Biochemist: A phenylalanine at the very end of the chain sits in our site, on the Na+-translocating membrane potential-generating system MpsC domain-containing protein from an unclassified Nostoc.

The target is: MNLDIFIQELTETIKSGTEEGILKLIYFSDNAFEEFNNLGGGNVFKKMLVLPFISFKDKDLQVTISEVKLSESDRERFLKKLADKVQLECIANLTYQDKYTNISVSAPIGKIDDIYKLVFF

The starting nanobody is: QVQLQESGGGSVQAGGSLRLSCVASGSTLGSMTLDWYRQAPGKQRELVAGILGKEHPVYGDFVKGRFTISRDNAKNTVYLQMDSLKPEDTAVYYCAAWEMRFGDPKILYWGHGTQVTVSS

In silico complex, binder last:
Amino acid sequence: MNLDIFIQELTETIKSGTEEGILKLIYFSDNAFEEFNNLGGGNVFKKMLVLPFISFKDKDLQVTISEVKLSESDRERFLKKLADKVQLECIANLTYQDKYTNISVSAPIGKIDDIYKLVFF
Amino acid sequence: QVQLQESGGGSVQAGGSLRLSCVASGSTLGSMTLDWYRQAPGKQRELVAGILGKEHPVYGDFVKGRFTISRDNAKNTVYLQMDSLKPEDTAVYYCAAWEMRFGDPKILYWGHGTQVTVSS
Repeated sequence: MNLDIFIQELTETIKSGTEEGILKLIYFSDNAFEEFNNLGGGNVFKKMLVLPFISFKDKDLQVTISEVKLSESDRERFLKKLADKVQLECIANLTYQDKYTNISVSAPIGKIDDIYKLVFF
Repeated sequence: QVQLQESGGGSVQAGGSLRLSCVASGSTLGSMTLDWYRQAPGKQRELVAGILGKEHPVYGDFVKGRFTISRDNAKNTVYLQMDSLKPEDTAVYYCAAWEMRFGDPKILYWGHGTQVTVSS
């Protein structure tokens, strides 16, 4: 599977609006969102991430691709959490805005054992 | 630079209601999301509510349907309607702005907080 096919699959899966479908395309690092979990307990932030995707089945979520450009702090965190597990390919930028909704999420697309995933950590 | 200002706190009897507001000012809020947190005396700060779209608000487990978060992007404002208040809801309520960049969520700004006190 190449990158363009994964991006198409991600877009189609968002349009289907199923939590299970979206979660299959995501890789969460070990202890993903640990700092936020301490503020709310449990997996509240994983739900907060996935629920907006479900609401876009009838809406135009914009998916744009950019090169991997890391600040020094982002590089340090990536290297500590993911470097041996994930080969970075690009950045997916997911955006949608109206009067009540403001979604702006960026996350790497990377390969893990030759399988593309949208990566969160 | 973004500044967050909470308002609407105060004292109320158990069973009462309050409505909090958080207004963001300064630089463009664009990529950031506003959430509500609270901190009771002697306790850690905890998530109360977050919202990205009106169909899918998220609440801390303790809310149990009593609070409602809403958002007005034109006013850079997020609201928290608190109904059926209990003494254990007594806390300082904070607004926070966070973003998800490079797959890594970060809180970038905190408001100064507004006190909510619920008497039995």

How are designs judged?

Structural biologist: Every structure and outcome here is computed, with no affinity measured. Each design modifies the incumbent, the best so far, and is compared with it. Numbering is sequential along each chain, not by an antibody scheme.

Biochemist: What about serine 31 to histidine in CDR1, with glycine 103 to arginine in CDR3?

Structural biologist: That ranks far worse. Ser31 grazes target Ser104, while Gly103 forms backbone hydrogen bonds with target Ser106 and Phe121. The variant has no reliable placement; arginine may crowd that close backbone approach.

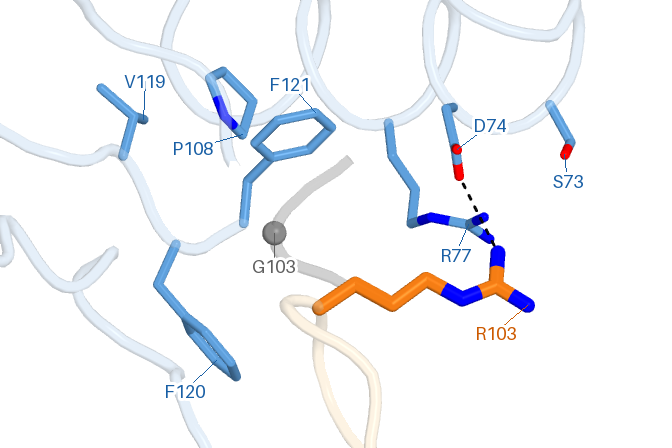
Glycine 103 to arginine, old in gray and new in orange, with target residues including Asp74, Arg77 and Phe121 in blue. Here and below, any dashes link polar atoms that lie close in one sampled model; a bond that most other predictions lack is treated as absent in the text.

Biochemist: And glycine 53 to proline in CDR2, with lysine 106 to phenylalanine in CDR3?

Structural biologist: Predicted affinity is much lower. Gly53 brushes target Thr101, and Lys106 forms a salt bridge with target Asp74. Phenylalanine cannot supply that charge, though without a dependable pose neither swap can be singled out.

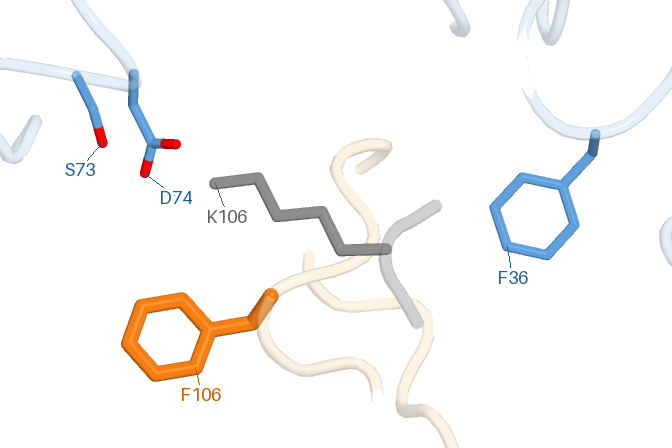
Lysine 106 to phenylalanine, overlaid on the earlier pose near target Phe36 and Asp74.

Biochemist: Leucine 52 to arginine in CDR2, and phenylalanine 102 to leucine in CDR3?

Structural biologist: It is far less likely to bind, by the model, and its placement is uncertain. Leu52 rests against target Pro52 and Ile103; Phe102 nestles among target Leu70, Phe78 and other hydrophobic residues. Arginine's charge may suit Leu52's nonpolar surroundings poorly.

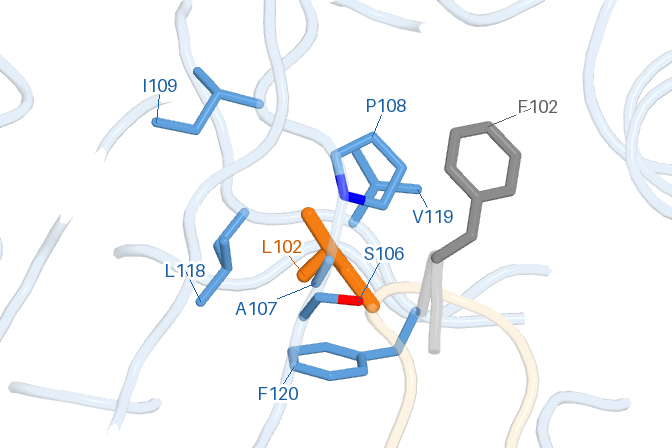
Phenylalanine 102 to leucine, overlaid on the earlier pose near target Ser106 and Pro108.

Biochemist: How about methionine 32 to glutamine in CDR1, with isoleucine 107 to arginine in CDR3?

Structural biologist: It ranks worse. Met32 skims target Asn102 and Ile107 leans on target Phe36, but neither polar replacement holds a contact. The binder shifts, and its Tyr37 leaves target Leu39.

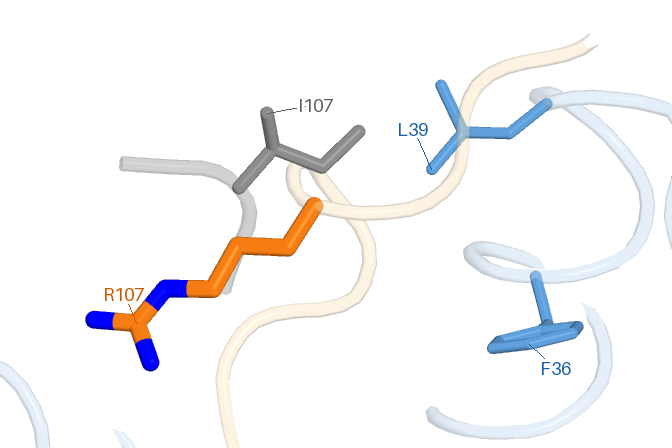
Isoleucine 107 to arginine, with target Phe36 and Leu39.

Biochemist: Aspartate 35 to valine in CDR1, plus lysine 54 to valine in CDR2?

Structural biologist: This is expected to be a weaker binder. Position 35 stays marginal beside target Met48, while the shorter Val54 only grazes target Tyr100, where lysine lies snugly. The pose also shifts, separating binder His56 from target Leu51.

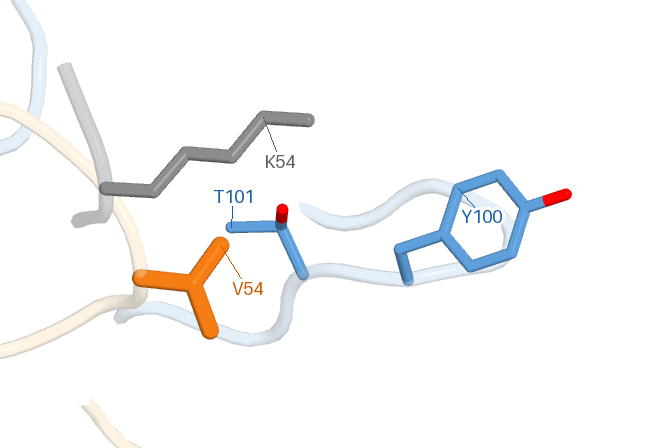
Lysine 54 to valine near target Tyr100 and Thr101, with the old binder overlaid on the new pose.

Biochemist: What of glutamate 55 to aspartate in CDR2, with lysine 106 to isoleucine?

Structural biologist: The pair is predicted to diminish binding sharply, and no trustworthy pose emerges. Glu55 and Lys106 form salt bridges with target Lys59 and Asp74, respectively. Aspartate may fall short, and isoleucine has no charge.

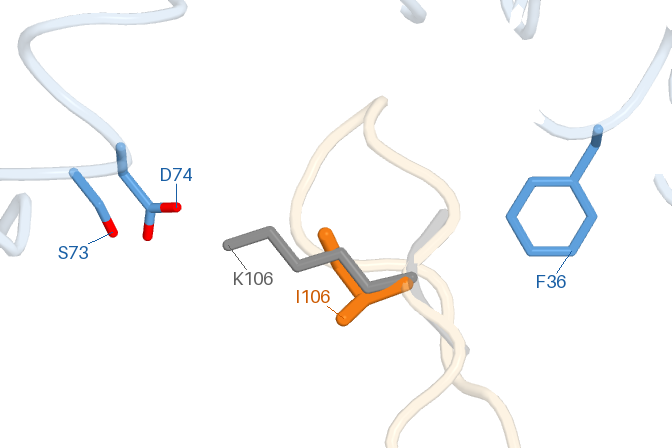
Lysine 106 to isoleucine, overlaid on the earlier pose near target Phe36 and Asp74.

Biochemist: And histidine 56 to glycine in CDR2, with phenylalanine 102 to tyrosine?

Structural biologist: That ranks far worse, with no settled placement. Glycine removes the ring lying against target Leu51 and Ser55, while tyrosine brings a hydroxyl to Phe102's greasy pocket. Either could be costly.

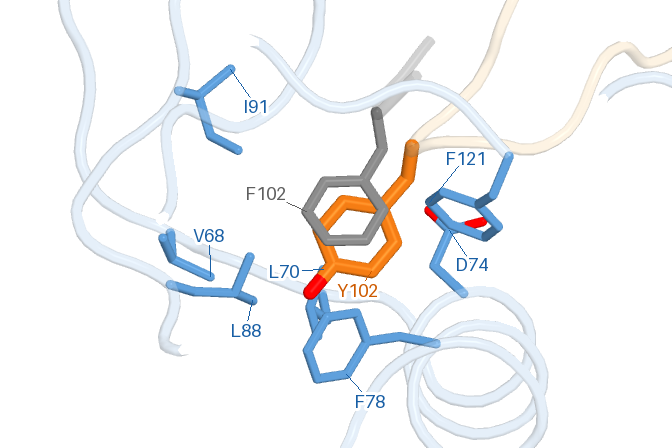
Phenylalanine 102 to tyrosine, overlaid on the earlier pose near target Leu70, Phe78 and Ile91.

Biochemist: Serine 31 to proline, with glycine 53 to valine?

Structural biologist: Predicted affinity is far lower. The original residues only brush target Ser104 and Thr101, and the variant cannot be placed reliably, so contacts explain little. Both swaps restrict backbone freedom, possibly distorting the loops.

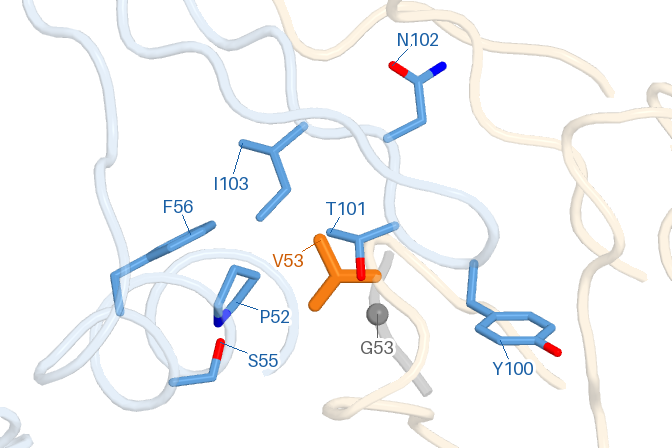
Glycine 53 to valine, overlaid on the earlier pose near target Thr101 and Asn102.

Biochemist: What about threonine 33 to isoleucine in CDR1, with arginine 101 to lysine in CDR3?

Structural biologist: It ranks better and becomes the incumbent, carrying both swaps forward. Thr33 has no stable contact, whereas Ile33 settles against target Leu51 and Pro52. Lys101 gives up arginine's salt bridge to target Asp74 and just grazes target Ser106. The added hydrophobic contact plausibly outweighs that loss, though neither swap is tested alone.

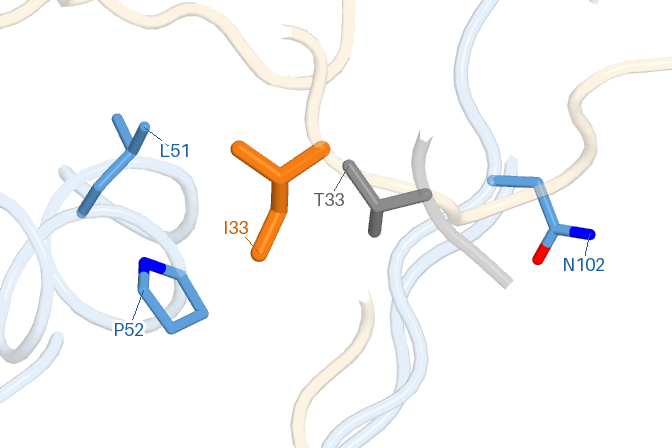
Threonine 33 to isoleucine, with target Leu51, Pro52 and Asn102.

Biochemist: Isoleucine 51 to phenylalanine and leucine 52 to glycine, both in CDR2?

Structural biologist: That is less likely to bind, by the model. Either residue at binder position 51 hardly reaches target Leu51. Gly52 loses leucine's close fit against target Pro52, Ser55 and Ile103, and salt bridges to target Lys47 and Lys59 disappear.

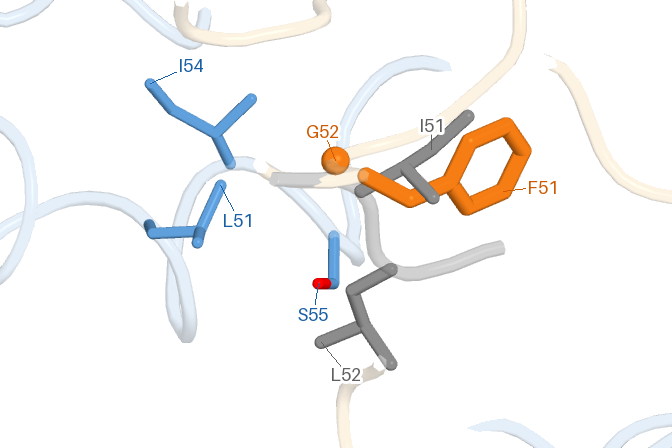
Isoleucine 51 to phenylalanine and leucine 52 to glycine near target Leu51, Ile54 and Ser55, with the old binder overlaid on the new pose.

Biochemist: In CDR3, glycine 103 to methionine with proline 105 to isoleucine?

Structural biologist: A much weaker binder is expected. Met103 meets target Pro108 but loses glycine's backbone bonds to target Ser106 and Phe121. Ile105 keeps proline's contact with target Phe36 and trades target Phe33 for Phe45. The lost backbone pairing seems the likelier cause.

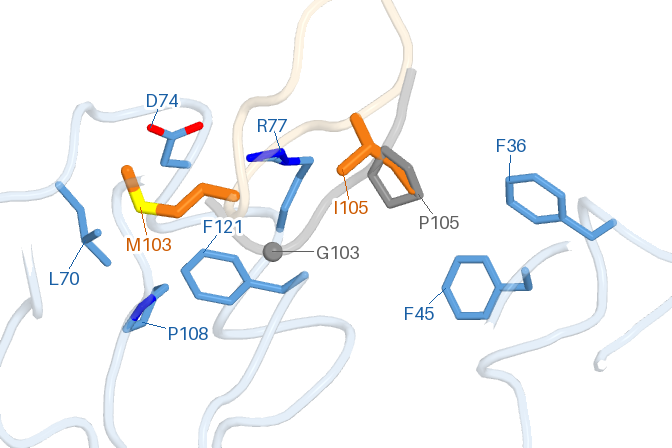
Glycine 103 to methionine and proline 105 to isoleucine near target Phe36, Phe45 and Pro108, with the old binder overlaid on the new pose.

Biochemist: Aspartate 35 to leucine, with isoleucine 51 to leucine?

Structural biologist: It ranks far worse and lacks a convincing pose. Both original residues lightly touch target Leu51, and Asp35 also skims target Met48. Such faint contacts don't explain the drop.

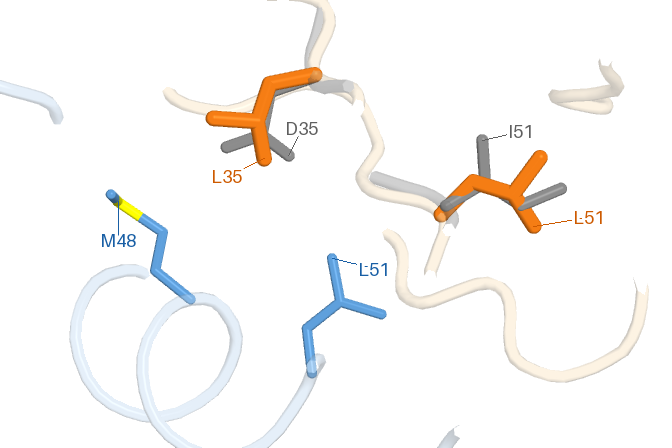
Aspartate 35 to leucine and isoleucine 51 to leucine, overlaid on the earlier pose near target Met48 and Leu51.

Biochemist: And glycine 50 to aspartate in CDR2, with glycine 103 to asparagine?

Structural biologist: Binding is much less likely, by the model, and the pose is unresolved. Gly50 grazes target Leu51, an unpromising neighbor for a charge. Asparagine may disturb Gly103's backbone pairing, as methionine appears to.

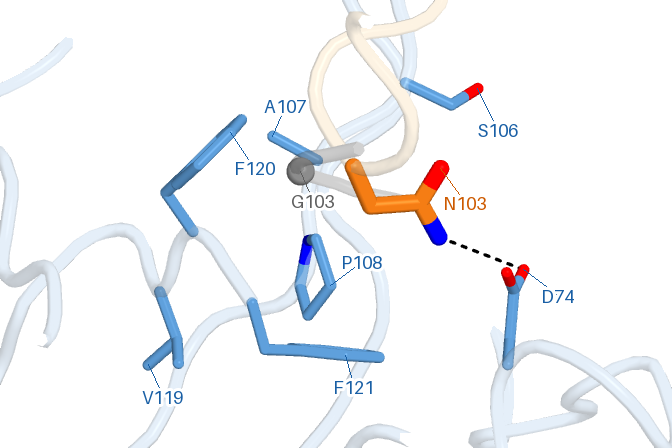
Glycine 103 to asparagine, with target Ser106, Pro108 and Phe121.

Biochemist: Phenylalanine 102 to glycine, with proline 105 to leucine?

Structural biologist: Together they are predicted to boost binding, and both join the incumbent. Gly102 loses the ring's contacts with target Phe78 and Ile91 but keeps the hydrogen bonds to target Ser106. Where Pro105 meets target Phe33 and Phe36, Leu105 reaches target Phe36, Phe45, Leu49 and Phe120. Filling that hydrophobic patch may compensate for the missing ring.

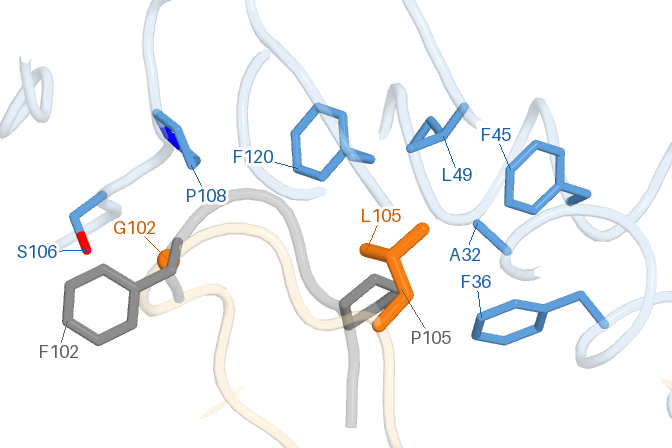
Phenylalanine 102 to glycine and proline 105 to leucine, with target Phe36, Phe45, Ser106 and Phe120.

Biochemist: How about methionine 100 to isoleucine and leucine 108 to alanine, both in CDR3?

Structural biologist: Predicted affinity is much lower. Ile100 keeps methionine's contacts with target Pro52, Val105, Ser106 and Phe120 but loses target Phe53, and binder Ile33 leaves target Leu51. Position 108 has no lasting contact either way, so any effect there is presumably indirect.

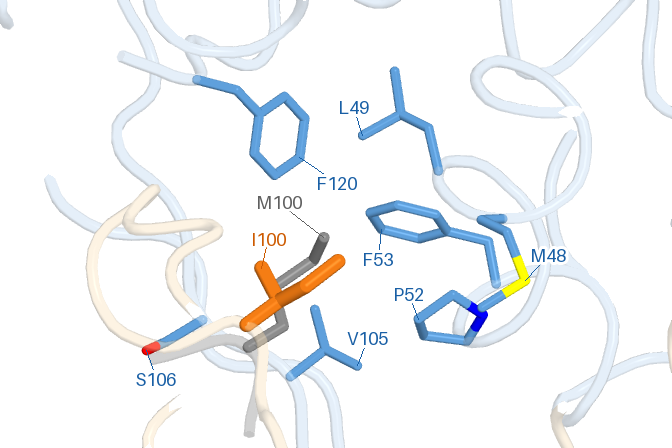
Methionine 100 to isoleucine, with target Pro52, Phe53 and Phe120.

Biochemist: Leucine 52 to glutamate, with glycine 102 to proline?

Structural biologist: That ranks far worse, with no credible placement. Glutamate puts charge where leucine meets target Pro52 and Ile103. Proline lacks a backbone amide hydrogen, which could break Gly102's pairing with target Ser106.

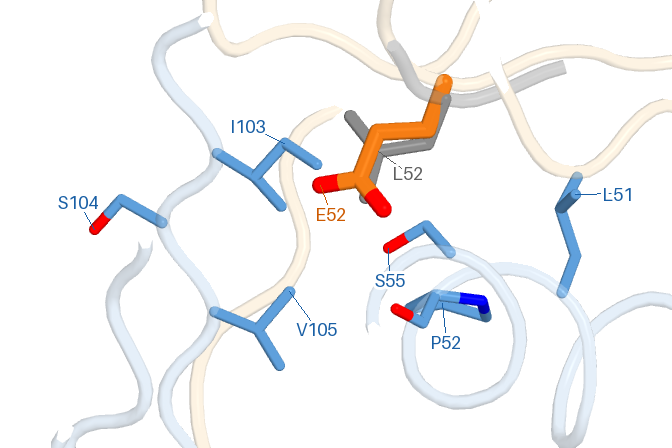
Leucine 52 to glutamate, overlaid on the earlier pose near target Pro52, Ser55 and Ile103.

Biochemist: And leucine 52 to valine, with methionine 100 to tyrosine?

Structural biologist: It is expected to be a far weaker binder, and its position is uncertain. Valine may not span leucine's contacts, while tyrosine may be too bulky for methionine's niche by target Phe53 and Phe120.

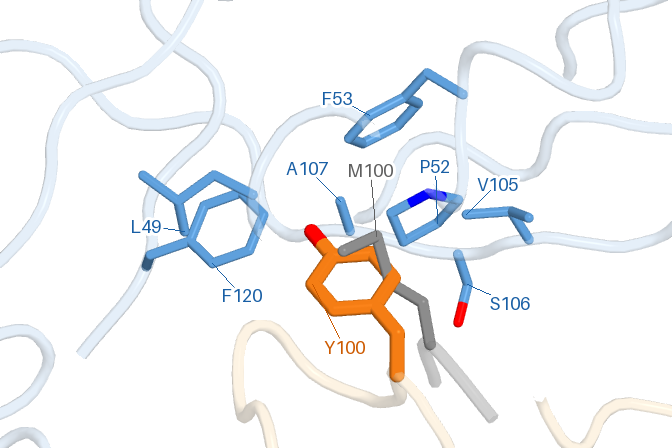
Methionine 100 to tyrosine, with target Phe53, Val105 and Phe120.

Biochemist: What about tryptophan 98 to leucine in CDR3, with methionine 100 to isoleucine?

Structural biologist: Predicted affinity is about unchanged, so the incumbent stays. Leu98 keeps target Met48 and exchanges target Pro52 for Phe36. Ile100 gains target Leu49 but loses target Phe53 and the backbone bond to target Ser106. Isoleucine thus seems tolerable here, depending on its partner swap.

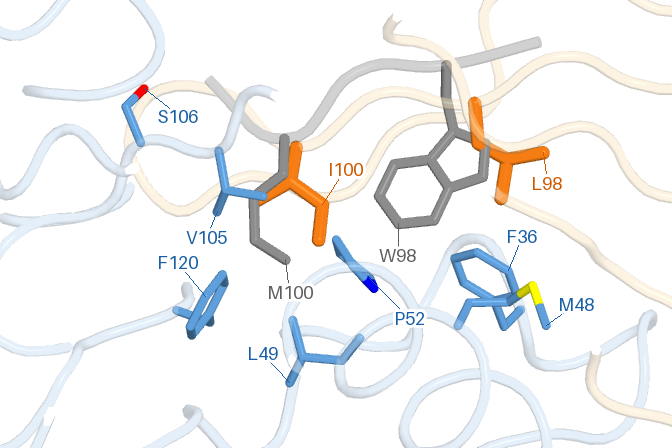
Tryptophan 98 to leucine and methionine 100 to isoleucine, with target Phe36, Met48 and Leu49.

Biochemist: Which design is best overall?

Structural biologist: The one combining threonine 33 to isoleucine, arginine 101 to lysine, phenylalanine 102 to glycine and proline 105 to leucine. It ranks far better than the start, with a moderately confident predicted interface.

Its sequence is: QVQLQESGGGSVQAGGSLRLSCVASGSTLGSMILDWYRQAPGKQRELVAGILGKEHPVYGDFVKGRFTISRDNAKNTVYLQMDSLKPEDTAVYYCAAWEMKGGDLKILYWGHGTQVTVSS

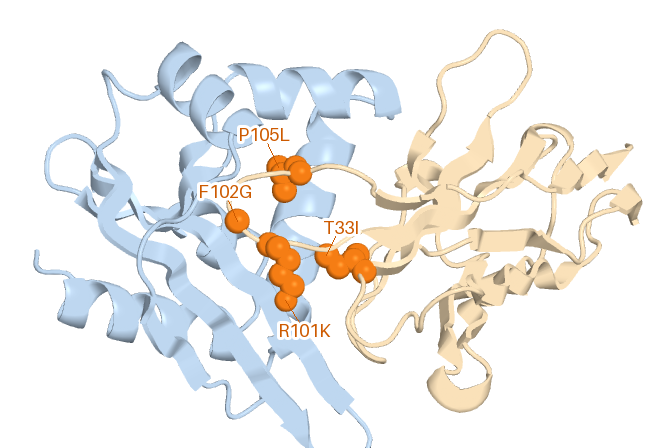
The final complex, target pale blue and binder pale orange, with side chains changed from the start as orange spheres.

Biochemist: So what does this target want?

Structural biologist: The predictions favor hydrophobic side chains against its helices: binder Ile33, Leu52 and Met100 around target Pro52, and binder Leu105 among target Phe36, Phe45 and Leu49. They also favor CDR3 backbone pairing with target Ser106 and Phe121, with glycine at binder position 103 and no ring required at 102. Binder Glu55, Asp61 and Asp104 add salt bridges to target Lys59, Lys47 and Arg77, respectively. Paired swaps leave individual effects uncertain, but the predictions argue against shrinking or charging binder Leu52, enlarging its glycines at 53 and 103, or making its Lys106 hydrophobic.